Biochemist: The target is adenine phosphoribosyltransferase from Desulforamulus reducens: MDFSSKIRLIKDFPKPGINFRDITTLLQDAKAFKQAVDAMVGLCKDFDVDVIACPEARGFVLGAPMAYAMGKGLVLLRKPGKLPGKAVSHSYQLEYGMDSLEVHEGAILPGHKVLLVDDVLATGGTVAAGVELIKKTGGEVVGIAFLIELLGLNARDKLGNYPVVTLLQLDA

The starting nanobody, numbered sequentially along its chain, is: EVQLVESGGGLVQPGRSLTLSCAASGFTFSDYAMGWYRQAPGKQRELVAAIYGEFILYADSVKGRFTISRDNAKNSIYLQMNSLRPEDTALYYCAAYDYSKPTLYWGQGTQVTVSS

Here is the predicted structure of the unmutated complex.
Amino acid sequence: MDFSSKIRLIKDFPKPGINFRDITTLLQDAKAFKQAVDAMVGLCKDFDVDVIACPEARGFVLGAPMAYAMGKGLVLLRKPGKLPGKAVSHSYQLEYGMDSLEVHEGAILPGHKVLLVDDVLATGGTVAAGVELIKKTGGEVVGIAFLIELLGLNARDKLGNYPVVTLLQLDA
Amino acid sequence: EVQLVESGGGLVQPGRSLTLSCAASGFTFSDYAMGWYRQAPGKQRELVAAIYGEFILYADSVKGRFTISRDNAKNSIYLQMNSLRPEDTALYYCAAYDYSKPTLYWGQGTQVTVSS
């Protein structure tokens, strides 16, 4: 299947100079969505996974069906204030400030082998923060998976030696 | 100071059972994830089971045979090991995980030897 034909390019969204890759047309196509999820699971077949972690919001729409298909628990990484109860937090630097990700205490136990899933690998900042958050729980990131990799942004440099798999490689 | 004291190890025949215990002190017990790790000679230490509140993880090699449990009133965790195999032979460590630092604390270990 040509998944790239189901990905829209929306120029200047949300800000001028940004090329946004909209996956909603892929998600709405039942055959394409199923085949994309199945293909991503296939790319991850050799990882020894206990749980799948995914950041909000679009990471959930891939992480949840992958977790279901692989028979694994799903762990949500969310912005501050979105998770009730005790949470582990990691703050990271943005161009003009700080942002944070959180995960529930106990959602990732020490020694859990974690597959980190998101929709798009762009600059790598969010996923690198996700890796650090998982490490703070005592979990081990065994792989990182994306639907789309945006080429030319050197995001893999931020991810060190972690195994990274991507289904589509598109221009930034 | 965090203290973890394991007990219950010993020599058993294959197919038999053992229960390991770990008594904890020096921290607010209910706030920590707790676990059992093991290290066979010449191998790396590996997770056996972990528990935090209602959440439990088992290594694939012990799933269905081992059961971790926790008694917050006694500041203790247990590992019920059924259907023991020679490959379960290892030094078994109690561990406590502090999410806030983060750090993992270890006990001294208790030896389990499964031999015919």
């Amino acid at each position: 299947m040509d998944f790239s034909s189901k990905i829209r390019l929306i120029k200047d969204f949300p800000k001028p100079g940004i090329n946004f890759r909209d996956i909603t047309t892929l998600l709405q196509d039942a055959k394409a969505f199923k085949q994309a999820v199945d293909a991503m699971v296939g790319l991850c077949k050799d990882f020894d996974v206990d749980v799948i972690a995914c950041p909000e919001a679009r990471g959930f729409v891939l992480g949840a069906p992958m977790a279901y298909a692989m028979g694994k628990g799903l762990v949500l990484l969310r912005k501050p204030g979105k998770l009730p109860g005790k949470a582990v937090s990691h703050s990271y630097q943005l161009e003009y400030g700080m942002d944070s990700l959180e995960v529930h205490e106990g959602a990732i136990l020490p020694g859990h082998k974690v597959l980190l899933v998101d929709d798009v690998l762009a600059t790598g900042g969010t996923v690198a923060a996700g890796v650090e958050l998982i490490k703070k729980t005592g979990g081990e990131v065994v792989g990182i998976a994306f639907l789309i990799e945006l080429l030319g942004l050197n995001a893999r440099d931020k991810l060190g030696n972690y195994p990274v798999v991507t289904l589509l490689q598109l221009d930034a | 100071e965090v203290q973890l004291v394991e007990s219950g190890g010993g020599l058993v025949q294959p197919g038999r059972s053992l229960t390991l215990s770990c008594a904890a002190s020096g921290f607010t017990f209910s706030d920590y994830a707790m676990g059992w790790y093991r290290q066979a000679p010449g191998k790396q230490r590996e997770l056996v089971a972990a528990i935090y509140g209602e959440f439990i993880l088992y290594a694939d090699s012990v799933k269905g045979r081992f059961t971790i449990s926790r008694d917050n009133a006694k500041n203790s965790i247990y590992l019920q090991m059924n259907s023991l195999r020679p490959e379960d032979t290892a030094l078994y460590y109690c561990a406590a995980y502090d999410y806030s630092k983060p750090t993992l604390y270890w006990g001294q270990g208790t030896q389990v030897t499964v031999s015919s």

Structural biologist: All the structures and binding outcomes here are computed predictions, not measurements.

Biochemist: What does the first trial, tyrosine 99 to arginine in the binder's CDR3, do?

Structural biologist: Tyr99 lies against the target's Val88, Glu105, Gly106 and Thr137, and hydrogen-bonds to the backbone of Gly106 and Ile108. Predicted affinity falls sharply, with no reliable pose. A flexible, charged chain probably cannot replace the ring in this partly nonpolar site.

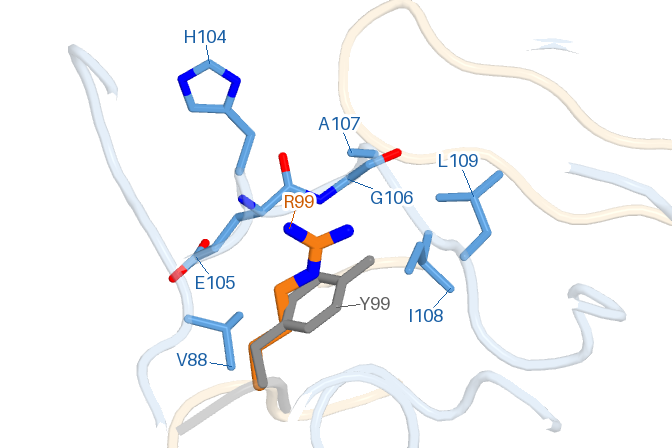
Tyrosine 99 to arginine overlaid on the starting pose, with the old side chain gray, the new one orange, and target residues including Val88 and Glu105 blue. Only one of the repeated predictions is pictured each time, with dashes for its possible hydrogen bonds; some don't hold up in repeat predictions, and the text doesn't count them.

Biochemist: What about isoleucine 51 to phenylalanine with tyrosine 97 to leucine?

Structural biologist: Ile51 in CDR2 grazes target Leu109. Tyr97 in CDR3 rests on target Pro110, Thr137 and Gly138, hydrogen-bonding to the backbone of Lys136 and Gly138. The predicted loss is large. No convincing complex emerges, and either edit could be responsible.

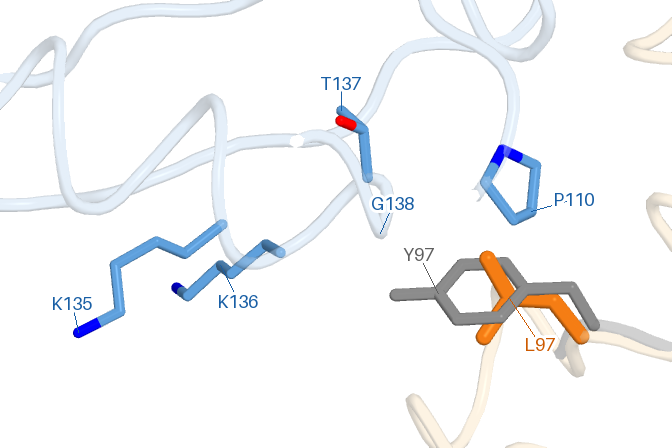
Tyrosine 97 to leucine overlaid on the starting pose, near target Pro110 and Thr137.

Biochemist: And leucine 57 to tyrosine with tyrosine 97 to phenylalanine?

Structural biologist: Leu57 in CDR2 touches target Asp50, Leu109 and His112, while Tyr97 makes those backbone bonds. Predicted affinity is about unchanged, so the starting design remains our template. Phe97 keeps the packing without the bonds, and Tyr57 adds a hydrogen bond to Asp50. The ring at 97 may matter more than its hydroxyl, or the edits may offset each other.

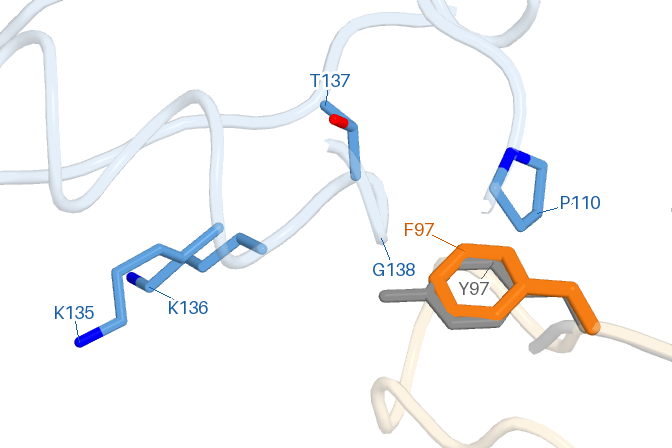
Tyrosine 97 to phenylalanine, beside target Pro110 and Gly138.

Biochemist: How does tyrosine 99 to methionine fare with proline 102 to aspartate?

Structural biologist: Tyr99 sits by target Val88 and Gly106, and Pro102, also in CDR3, touches target Lys136. Predicted affinity is lower, and the pose is uncertain. Methionine lacks the ring and hydroxyl, a plausible cause, though the aspartate may contribute.

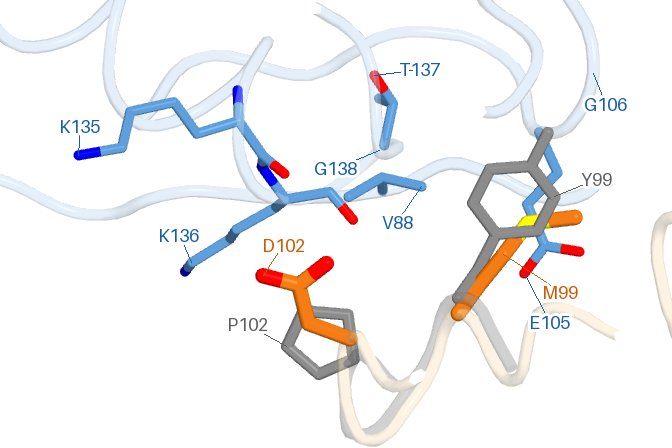
Tyrosine 99 to methionine and proline 102 to aspartate on the template's pose, near target Val88 and Lys136.

Biochemist: What of proline 102 to glycine alone?

Structural biologist: Pro102's only partner is target Lys136. The prediction hardly moves, and the template stays. Glycine just brushes the lysine, suggesting that this contact contributes little.

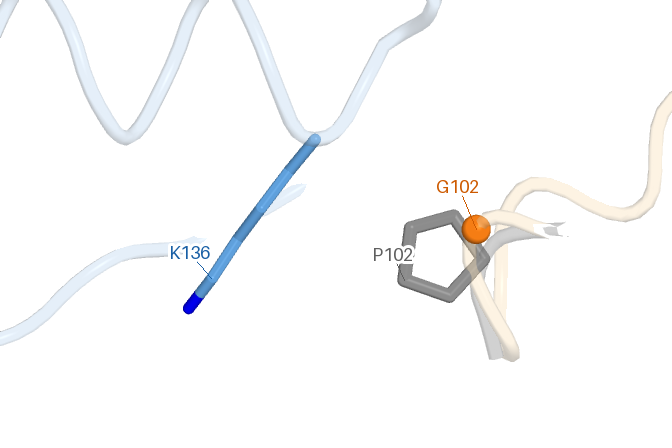
Proline 102 to glycine, beside target Lys136.

Biochemist: And tyrosine 52 to aspartate, in CDR2?

Structural biologist: Tyr52 lies against target Glu105 and Gly106 and hydrogen-bonds to the glutamate. A large predicted loss follows, with no dependable pose. Aspartate removes the ring and probably brings a repelling negative charge near Glu105.

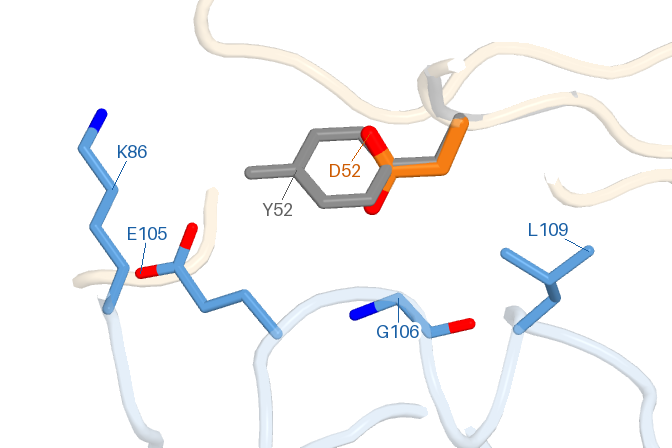
Tyrosine 52 to aspartate on the template's pose, near target Glu105 and Gly106.

Biochemist: What about serine 100 to glutamine with leucine 104 to asparagine?

Structural biologist: Neither CDR3 residue touches the target consistently. The pair gives a predicted gain and becomes the template. Gln100 hydrogen-bonds to target Glu105 and the Ala87 backbone, while Asn104 makes no lasting contact. Binder Tyr52 gives up its bond to Glu105, and Leu57 trades target Asp50 for Gly111. Glutamine's longer reach probably helps, though this trial doesn't separate the edits.

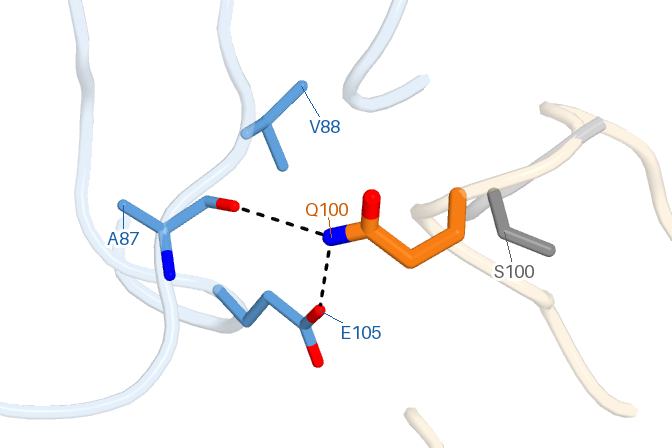
Serine 100 to glutamine, beside target Ala87 and Glu105.

Biochemist: How does phenylalanine 55 to asparagine fare?

Structural biologist: Phe55 in CDR2 only skims target Leu109. Predicted affinity is higher, and the edit joins the template. Asn55 settles against Leu109, which binder Tyr52 releases, and hydrogen-bonds to the target backbone at Gly106 and Ala107. A small amide seems to suit this loop's available backbone groups.

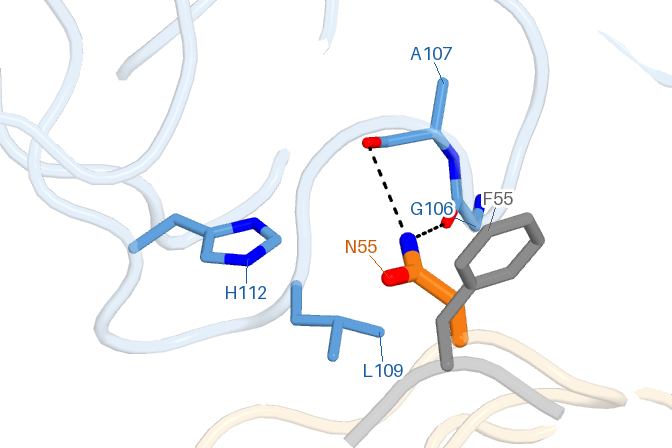
Phenylalanine 55 to asparagine, beside target Gly106, Ala107 and Leu109.

Biochemist: And tyrosine 52 to isoleucine with asparagine 55 to glutamine?

Structural biologist: Both meet the target loop around Gly106, Tyr52 by packing and Asn55 by hydrogen bonds. Predicted affinity drops steeply, leaving no trustworthy pose. Losing the flat ring, lengthening the amide side chain, or both could spoil the fit.

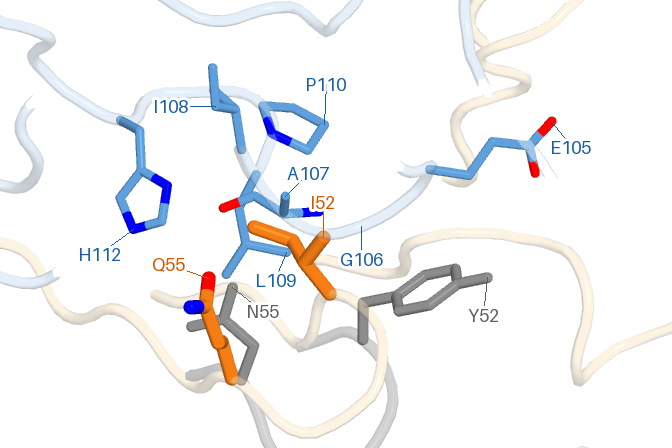
Tyrosine 52 to isoleucine and asparagine 55 to glutamine on the template's pose, near target Glu105, Gly106 and Ala107.

Biochemist: What about tyrosine 52 to phenylalanine with leucine 57 to isoleucine?

Structural biologist: Tyr52 touches target Glu105 and Gly106, and Leu57 touches target Gly111 and His112. This is a predicted loss. Phe52 keeps its partners and adds target Leu109, while Ile57 exchanges Gly111 for target Asp50 and Leu109. These contacts don't readily explain the decline.

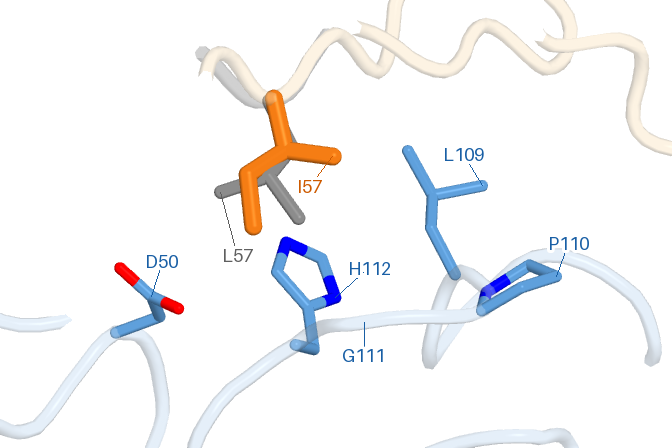
Leucine 57 to isoleucine, beside target Asp50, Leu109 and His112.

Biochemist: And leucine 57 to arginine with tyrosine 99 to glutamine?

Structural biologist: Leu57 lies by target Gly111 and His112, and Tyr99 spans target Val88, Glu105, Gly106 and Thr137. Predicted affinity is far lower. Arg57 forms a salt bridge with target Asp50 but approaches the target's positive Lys113. Gln99 keeps backbone hydrogen bonds yet packs only against Thr137. Those bonds probably cannot replace the ring, although charge repulsion may also count.

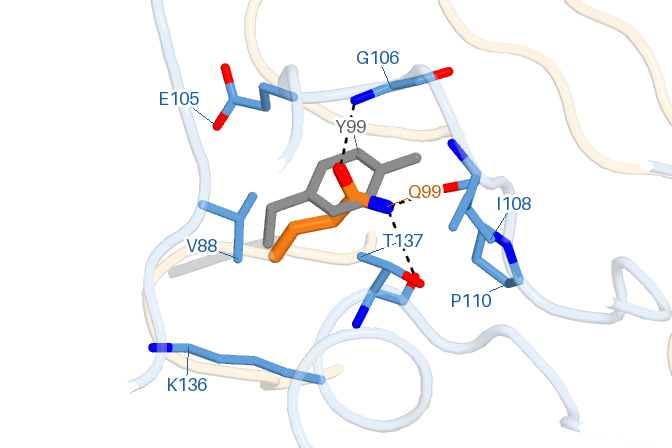
Tyrosine 99 to glutamine, beside target Val88, Gly106 and Thr137.

Biochemist: What does tyrosine 97 to glutamine do alone?

Structural biologist: Tyr97 bridges target Pro110 and the stretch from Lys136 to Gly138. The result is a large predicted loss, without a credible pose. Glutamine can still form hydrogen bonds, so what is missing is probably the ring's breadth and reach.

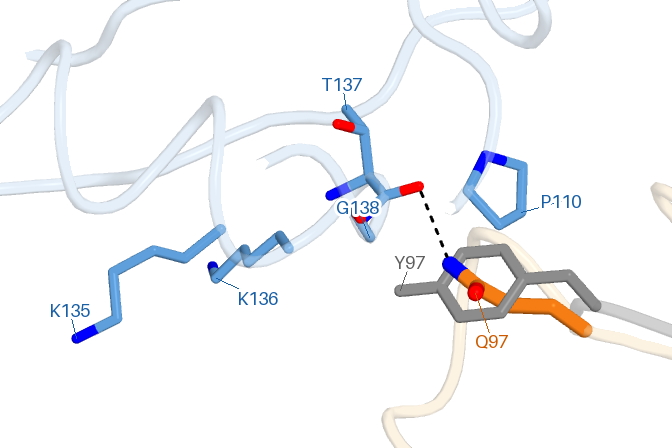
Tyrosine 97 to glutamine, beside target Pro110, Lys136 and Gly138.

Biochemist: And glutamine 100 to tryptophan?

Structural biologist: Gln100 bonds to target Ala87 and Glu105. Predicted affinity falls a long way. Trp100 finds no stable contact, suggesting that its bulky ring cannot reproduce the amide's hydrogen bonds.

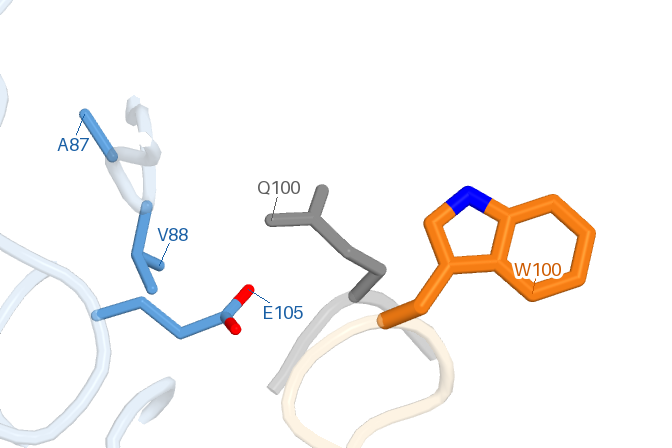
Glutamine 100 to tryptophan, with target Ala87, Val88 and Glu105.

Biochemist: How about asparagine 55 to methionine with proline 102 to aspartate?

Structural biologist: Asn55 bonds to the target backbone at Gly106 and Ala107, and Pro102 meets target Lys136. The predicted loss is large, and the binder cannot be placed reliably. Methionine cannot make the amide's bonds, but the aspartate is never tried alone and may share the blame.

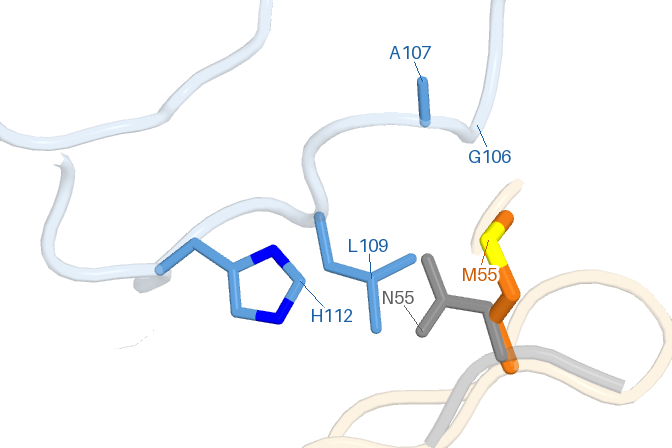
Asparagine 55 to methionine on the template's pose, near target Gly106 and Ala107.

Biochemist: What of alanine 33 to glutamate, in CDR1?

Structural biologist: Ala33 rests against target Pro110. Predicted affinity is much lower, with no settled pose. Glutamate is probably too large or too charged for this nonpolar contact.

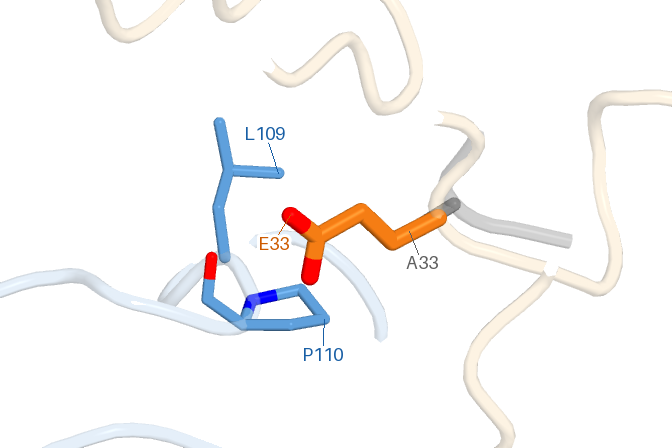
Alanine 33 to glutamate on the template's pose, near target Leu109 and Pro110.

Biochemist: And isoleucine 56 to phenylalanine with glutamine 100 to methionine?

Structural biologist: Ile56 in CDR2 grazes target Leu109, while Gln100 bonds to target Ala87 and Glu105. Together the edits bring a predicted loss. Phe56 stays peripheral and Met100 merely brushes Glu105, so the lost hydrogen bonds are the likelier cause.

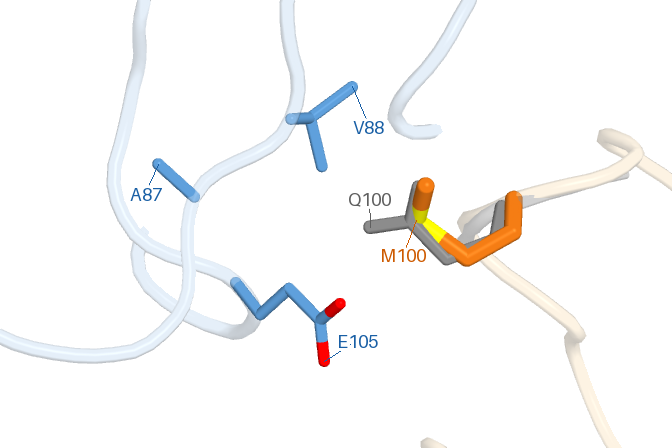
Glutamine 100 to methionine, with target Ala87 and Glu105.

Biochemist: What about aspartate 31 to arginine with isoleucine 56 to leucine?

Structural biologist: Asp31 in CDR1 forms a salt bridge with target Lys86, and Ile56 skims target Leu109. Predicted affinity holds roughly level, and the template stays. Leu56 remains marginal. Arg31 pairs with target Glu105 but lies against the like-charged Lys86, so it may simply exchange one salt bridge for another.

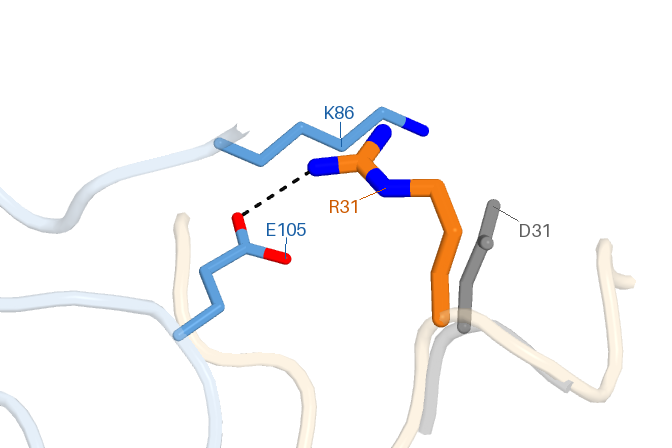
Aspartate 31 to arginine, beside target Lys86 and Glu105.

Biochemist: And tyrosine 52 to threonine with tyrosine 97 to lysine?

Structural biologist: Tyr52 covers target Glu105 and Gly106, and Tyr97 covers target Pro110, Thr137 and Gly138. There is a heavy predicted loss and no reliable pose. Removing both rings probably costs too much packing, though their shares cannot be separated.

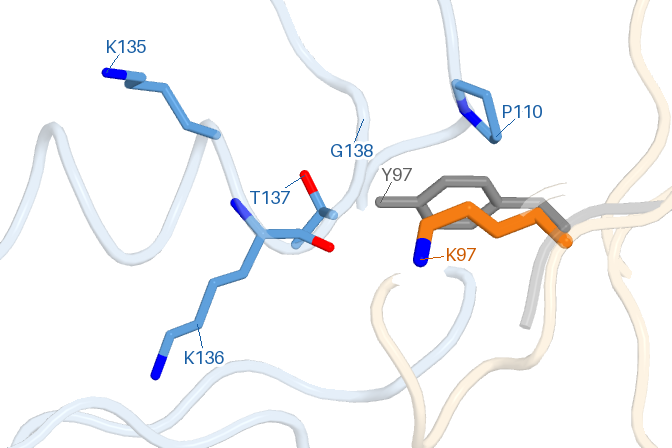
Tyrosine 97 to lysine on the template's pose, near target Pro110 and Lys136.

Biochemist: Which design comes out best overall?

Structural biologist: The template carrying Asn55, Gln100 and Asn104. Its predicted affinity is far higher than the starting design's, and its modelled interface is moderately confident. Its sequence is: EVQLVESGGGLVQPGRSLTLSCAASGFTFSDYAMGWYRQAPGKQRELVAAIYGENILYADSVKGRFTISRDNAKNSIYLQMNSLRPEDTALYYCAAYDYQKPTNYWGQGTQVTVSS

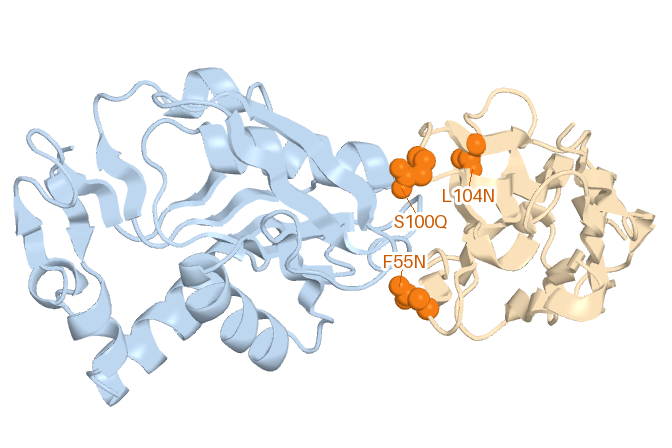
The final complex, with the target pale blue, the binder pale orange, and side chains that differ from the start as orange spheres.

Biochemist: So what does this target want from a binder?

Structural biologist: The predictions favor aromatic packing and backbone hydrogen bonds around the target loop from Glu105 to His112. The binder's Tyr52, Tyr97 and Tyr99 appear to carry the interface, since every variant lacking one of those rings shows a predicted loss. Amides are favored beside them: asparagine at 55 for the backbone of target Gly106 and Ala107, and glutamine at 100 for target Ala87 and Glu105. A small alanine at 33 suits target Pro110, while binder positions 31, 56 and 102 seem to tolerate some change.

The predictions argue against nonaromatic replacements for the three tyrosines, acidic residues at 33 or 52, and large hydrophobic side chains at 55 or 100.